Student: How does a small protein grip a surface where greasy side chains lie among charges and exposed backbone? That is the problem posed by endoribonuclease YbeY from candidate phyla bacteria.

Target: MFFLFCYDKEMIEINNLTESKVNKALIKETLNLVLKKEGLKESSIISLALVGPGRMRKINKTYRHKNKSTDVLAFVEQKTALGKYKIGRLEKIQGLGEIIICPREVKKNAKKFKVSFEKELLKVLIHGALHLLDYNHEQSGKKAIEMAQKEAEYLEQSL

Starting 64-residue minibinder: VEIVSFERDGYREYALRDDETGQELPLGGPFEADEDEAQDLVIARMLFRVAGVDEDGTLNLRAV

Structure prediction before any mutation:
Amino acid sequence: MFFLFCYDKEMIEINNLTESKVNKALIKETLNLVLKKEGLKESSIISLALVGPGRMRKINKTYRHKNKSTDVLAFVEQKTALGKYKIGRLEKIQGLGEIIICPREVKKNAKKFKVSFEKELLKVLIHGALHLLDYNHEQSGKKAIEMAQKEAEYLEQSL
Amino acid sequence: VEIVSFERDGYREYALRDDETGQELPLGGPFEADEDEAQDLVIARMLFRVAGVDEDGTLNLRAV
């Protein structure tokens, strides 16, 4: 029954649909750091998908109406009554939302900013996570300056 | 409940189907039929997990 001891741990799901190699352990550590620093602990779940630029462009076009690839998209878990249609029980995982990242766009930006791929990846992960948290904590009313300061702080602590 | 797909005019669309009533809630947004279906299904499943239902019974997603 070893799984009972891990029941209260945060879960970070990573689906890599690309050929890019990423440090999954570092990604999980970084996301858990952000969640802990923001006061969210045992039941917080974020799912991550890594996709190619073609698939990212289609997702961005469909849901943001922008026909171009981007490095990161974040989808906030909706609170509406999906469960009253019995479909809300399709997933038992309660979480903050989904993050979708295009590693090729991250690599392109890392070269542009003259930083490592790993550093740029963590930056966009932290950015995506903070935006999910800001939406779910609307009563906190975060400002752009405060968010940028948190991004820099958490990135430094993750490296 | 199950995820189903259908193809039309070169696109593949995913929906949630209620096995008891047959009601379908389409995800919206085109996937191309010649894309890797297994990878698209992973994305579709992730999006259904966070989707809500509007008052008119349509699925909605919020990207931030």

Tutor: It has to match each kind of chemistry in the right place. All structures and binding outcomes here are computed, not measured.

Student: Binder loop residue Glu32 rests against target Lys58. What's the likely effect of E32D?

Tutor: Likely a large loss in binding, with no reliable placement on the target. Aspartate keeps the charge, so its shorter reach may be the trouble.

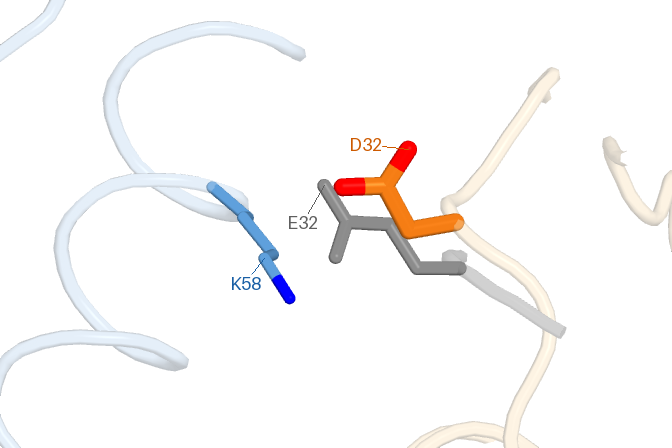
E32D overlaid on the earlier pose near target Lys58, with the old side chain gray, the new one orange and target residues blue. Here and below, any dashes link polar atoms that lie close in one sampled model; only those that persist from model to model count as bonds in the text.

Student: Binder Val53 contacts target Thr80, Leu82 and Tyr85. Binder Leu27 and Pro30 graze target Tyr63 and Thr62 respectively, while Gln23 has no steady partner. Suppose Q23E+L27P+P30A+V53I were introduced. What would happen?

Tutor: Binding would probably weaken greatly. No convincing complex emerges, and the four replacements can't be judged separately.

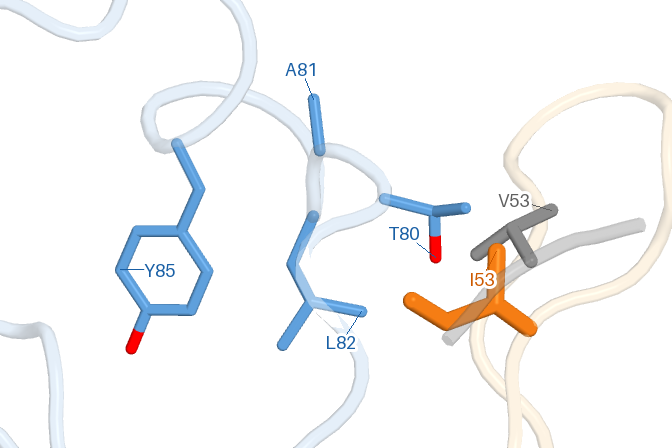
V53I beside target Thr80, Leu82 and Tyr85.

Student: Binder strand residue Asn60 brushes target Gln78. Does changing it along with Glu32, in E32D+N60V, favour binding or disfavour it?

Tutor: Strongly disfavours it, the predictions say, leaving the pose uncertain. E32D does that alone, so we learn little about the valine.

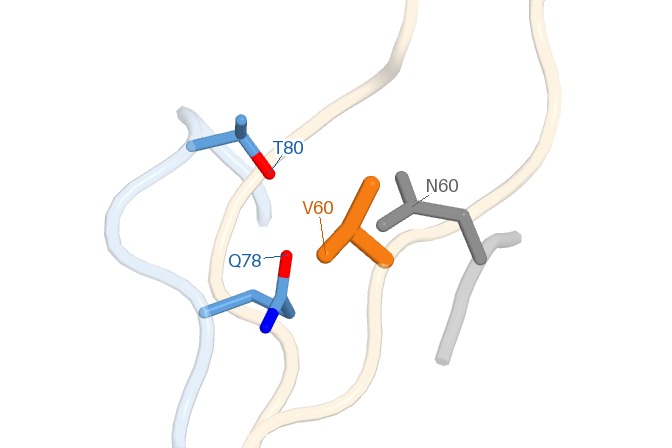
N60V overlaid on the earlier pose near target Gln78 and Thr80.

Student: Binder helix residue Ile43 nestles against target Leu17, Val51 and Ile59, and binder Leu27 skims target Tyr63. Does L27I+I43L render the binder less effective?

Tutor: Yes, it's predicted to be less effective. The pose shifts: Ile27 gains a backbone hydrogen bond to target Tyr63, but Leu43 loses target Ile59. Isoleucine's branching may suit that hydrophobic patch better, though either replacement could be responsible.

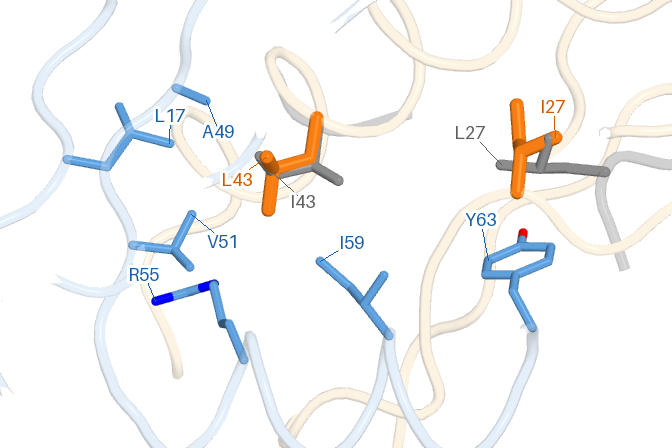
I43L and L27I with target Leu17, Val51, Ile59 and Tyr63.

Student: N60L alone, at that light contact with target Gln78: keep or toss?

Tutor: Toss; predicted binding worsens sharply, with no trustworthy pose. Perhaps a greasy side chain suits this polar neighbour poorly.

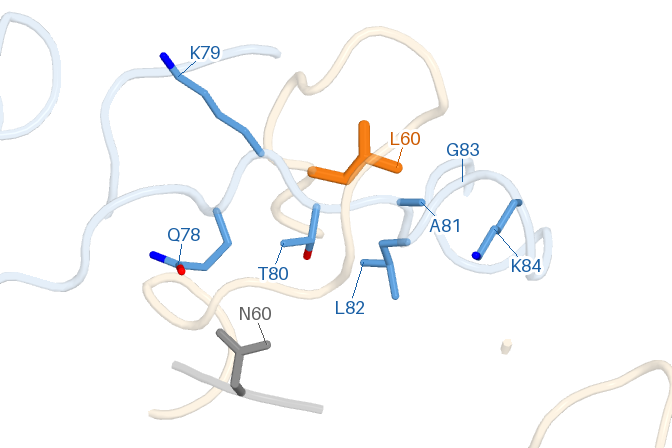
N60L overlaid on the earlier pose near target Gln78, Thr80 and Leu82.

Student: Binder Asp18 grazes target Tyr85, and Leu27, Glu32 and Val53 have the partners already described. Before I order D18G+L27M+E32N+V53L, does it hurt binding?

Tutor: Yes, binding is expected to suffer badly. The mutant has no dependable pose, so contacts can't tell us why.

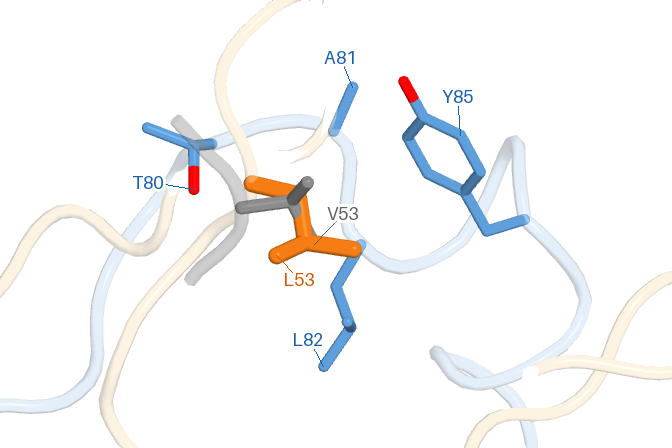
V53L overlaid on the earlier pose near target Thr80, Leu82 and Tyr85.

Student: Binder Asp36 just reaches target Arg55, and binder Val53 leans on target Leu82 and Tyr85. What's the likely effect of D36Q+V53M?

Tutor: Likely a large loss, without a credible complex. That strand may prefer compact valine, but none of these mutants changes Val53 alone.

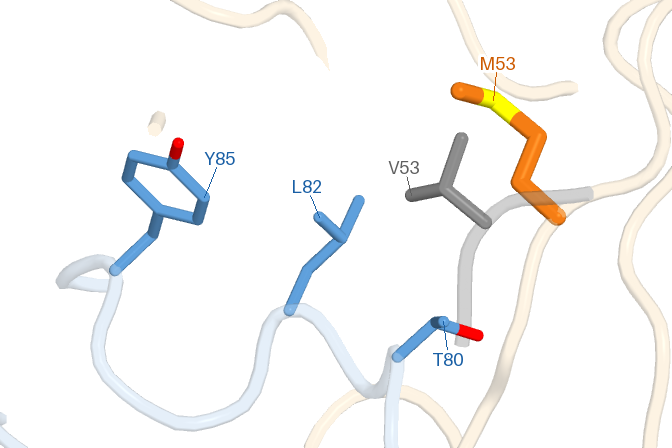
V53M beside target Thr80, Leu82 and Tyr85.

Student: Binder helix residue Gln39 hydrogen-bonds to target Arg55 and the backbone of target Leu17. What would happen with Q39K?

Tutor: Probably little change at all. Lysine touches both and keeps the Leu17 bond, suggesting the lost Arg55 bond is dispensable. The starting sequence remains the best design so far.

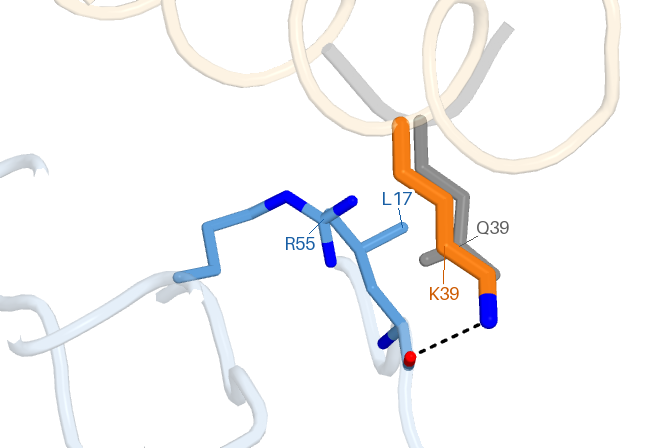
Q39K with target Leu17 and Arg55.

Student: Binder helix residue Val50 presses against target Glu77, Gly97 and Glu98 and pairs backbones with target Gln78. Binder strand residue Leu25 has no steady contact. Does L25Y+V50A favour binding or disfavour it?

Tutor: Favours it, by prediction, and both replacements carry forward. Ala50 keeps the backbone bond and now meets target Phe75, while Tyr25 has no steady partner. Binder Glu35 gains a salt bridge to target Arg55. A smaller side chain may seat the helix more easily, although its effect isn't isolated.

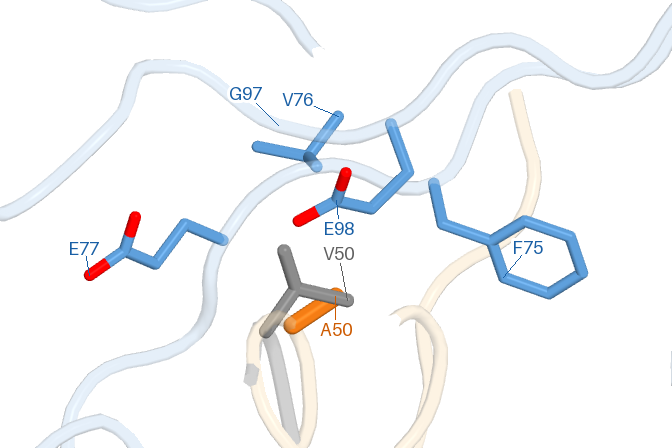
V50A with target Phe75, Glu77, Gly97 and Glu98.

Student: On the binder helix, Asp40 forms a salt bridge with target Arg55, and Val42 touches target Asn15 and Leu17. Does D40Q+V42R make the binder less effective?

Tutor: Yes, far less in the predictions, with no settled pose. Removing an acid and adding a bulky positive group plausibly spoils both charge pairing and packing.

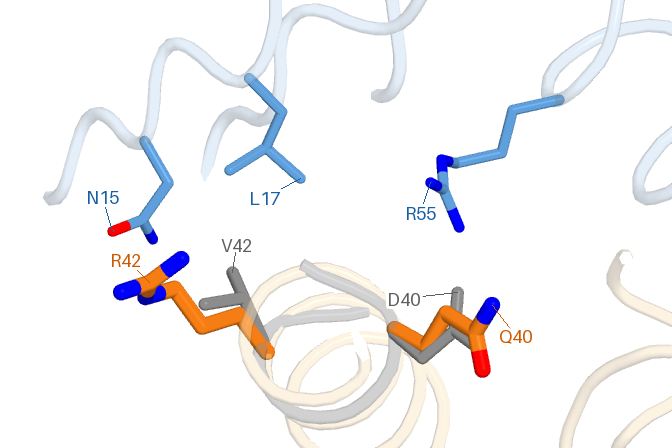
V42R and D40Q with target Asn15, Leu17 and Arg55.

Student: In the binder's loops, Val1 now touches target Leu90, Gly28 grazes target Tyr63, and Pro30 meets target Lys58, Ile59 and Tyr63. Binder Arg62 pairs backbones with target Val76 and touches target Gln78. V1P+G28P+P30A+R62K: keep or toss?

Tutor: Keep all four; predicted binding improves. Pro28 lies against target Tyr63 and makes a backbone hydrogen bond to it. Lys62 retains the backbone pairing, while Pro1 and Ala30 lack steady contacts. Proline may stiffen the loop in a useful shape, but the gain belongs to the set.

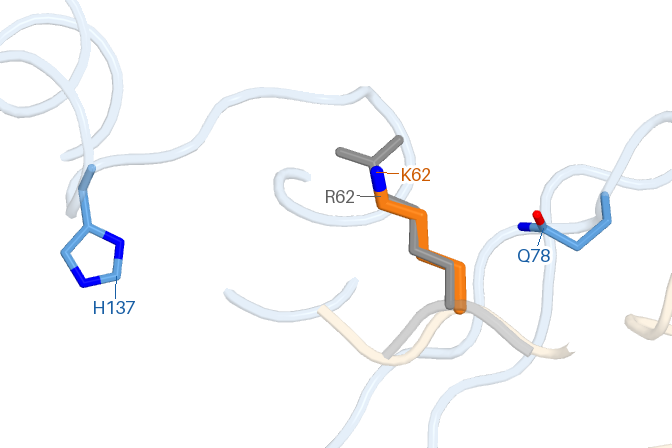
R62K near target Gln78 and His137.

Student: Binder strand residue Tyr11 has no lasting target contact. Before I put Y11E on the order sheet, does it hurt binding?

Tutor: No, it's predicted to help, giving the best design so far. Glu11 forms a salt bridge with target Lys58, which binder Glu35 gives up, and binder Phe31 settles against target Arg55 and Ile59. An idle position apparently now complements a positively charged helix.

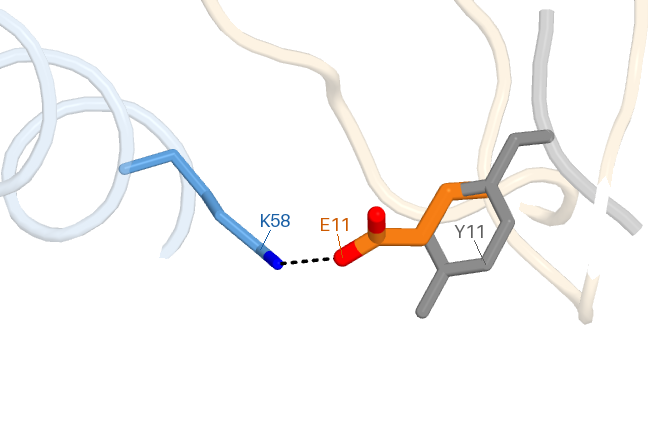
Y11E with target Lys58.

Student: In the binder, Tyr25 now touches target Leu82 and Tyr85, Phe48 meets target Ile87, Ala51 makes a backbone hydrogen bond to target Thr80, and Leu61 contacts target Tyr63 and Phe75. What's the likely effect of Y25F+F48L+A51E+L61F?

Tutor: Likely a large loss, with no reliable pose. Reshaping several packing surfaces at once may spoil the fit.

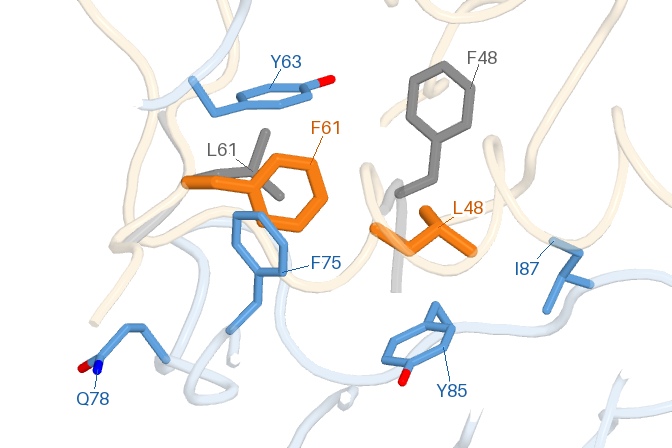
L61F and F48L with target Tyr63, Phe75 and Ile87.

Student: Binder Leu27 still only brushes target Tyr63. Suppose L27W were introduced?

Tutor: Binding would probably weaken greatly. Trp27 packs against target Tyr63 and hydrogen-bonds to it, but binder Pro28 loses its own bond there, and binder Arg45 leaves target Ile87. The large ring may disturb more than it adds.

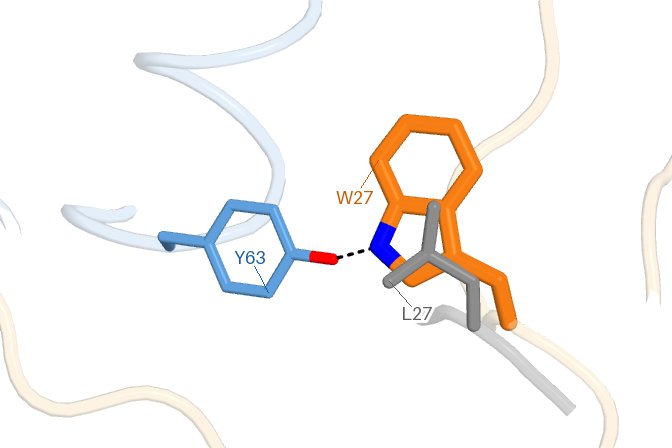
L27W beside target Tyr63.

Student: In the binder, Asp18 hydrogen-bonds to target Tyr85, Gln39 contacts target Leu17 and Arg55, and Leu47 meets target Tyr63 and Phe75. Terminal Val64 sits among target Ala74, Val76, His131, Leu132 and Tyr135. Does D18E+Q39L+L47Y+V64I favour binding or disfavour it?

Tutor: Heavily disfavours it, as modelled. Crowding is conceivable, but with the pose unresolved the cause stays open.

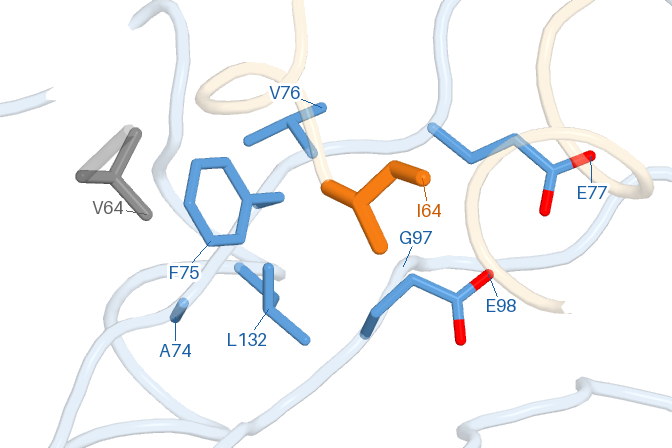
V64I overlaid on the earlier pose near target Ala74, Val76 and Leu132.

Student: In the binder, Glu11 pairs with target Lys58, Tyr25 touches target Leu82 and Tyr85, Pro28 holds target Tyr63, and Lys62 contacts target Val76 and Tyr135. Does E11Y+Y25L+P28M+K62R render it less effective?

Tutor: Yes, far less, by prediction. Tyr11 and Leu25 have no steady partners, and Met28 only skims the target, though Arg62 keeps the backbone pairing. Those losses probably add up.

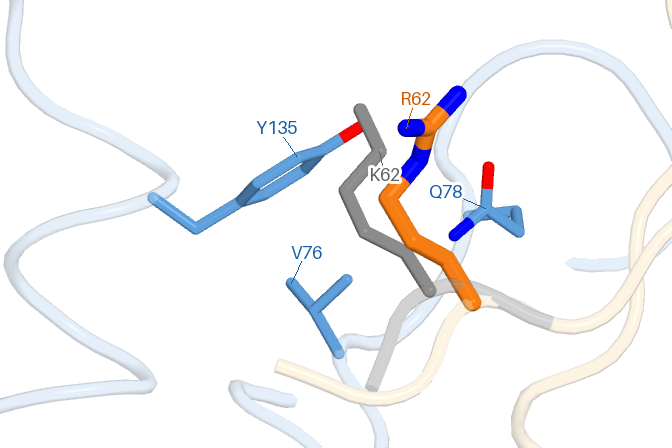
K62R with target Val76, Gln78 and Tyr135.

Student: P28F alone, replacing the proline against target Tyr63: keep or toss?

Tutor: Toss; computed binding worsens greatly. Phe28 merely grazes target Thr62 and Tyr63, without the backbone bond. As with methionine, size seems a poor substitute for proline's constrained shape.

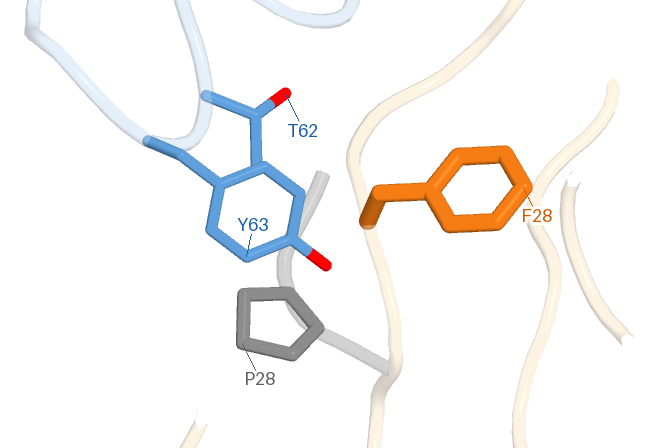
P28F near target Thr62 and Tyr63.

Student: Binder Phe31 lies against target Arg55 and Ile59, while Glu11, Lys62 and Val64 keep their partners. Before I order E11D+F31Y+K62R+V64I, does it hurt binding?

Tutor: Yes, predicted binding suffers. Asp11 loses the bridge to target Lys58, and Tyr31 only brushes target Tyr63. Arg62 adds a hydrogen bond to target Tyr135, and Ile64 keeps valine's contacts. The shorter acid and displaced ring are plausible causes, though neither is isolated.

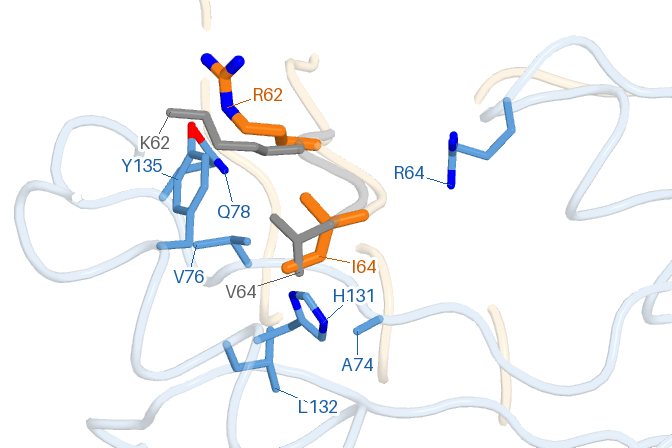
V64I and K62R with target Ala74, Val76, His131 and Tyr135.

Student: Which design is best overall?

Tutor: The one carrying V1P+Y11E+L25Y+G28P+P30A+V50A+R62K, predicted to bind far better than the start, with a confidently modelled interface.

Final design: PEIVSFERDGEREYALRDDETGQEYPLPGAFEADEDEAQDLVIARMLFRAAGVDEDGTLNLKAV

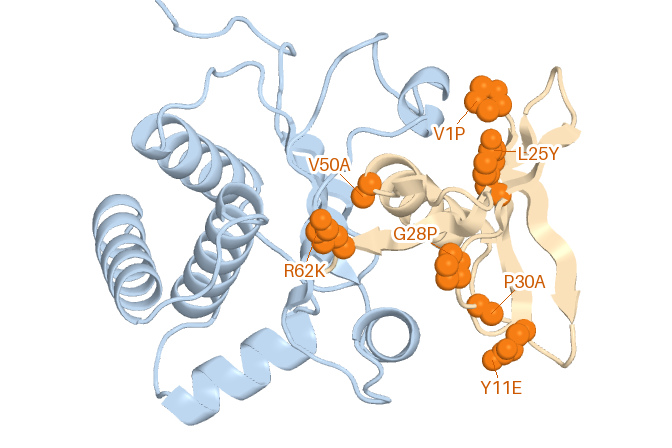
The final complex, with the target pale blue, the binder pale orange and side chains that differ from the start as orange spheres.

Student: So what does this target want from a binder?

Tutor: The predictions favour acids facing target Lys58 and Arg55: glutamate at binder positions 11 and 32 for the lysine, and Glu35 and Asp40 for the arginine. Binder Arg49 supplies the opposite charge for target Glu13 and Glu98.

They also favour a hydrophobic helix face of binder Val42, Ile43, Met46 and Leu47, with small Ala50 nearby. Binder Pro28 holds target Tyr63, and binder Tyr25 and Val53 cover target Leu82. The binder's tail pairs backbones with target Ala74 and Val76.

They argue against shortening those glutamates, putting large aromatics at binder positions 27 or 28, or making Asn60 greasy. Enlarging Val53 and neutralising Asp40 also look risky, though that evidence comes only from combined replacements.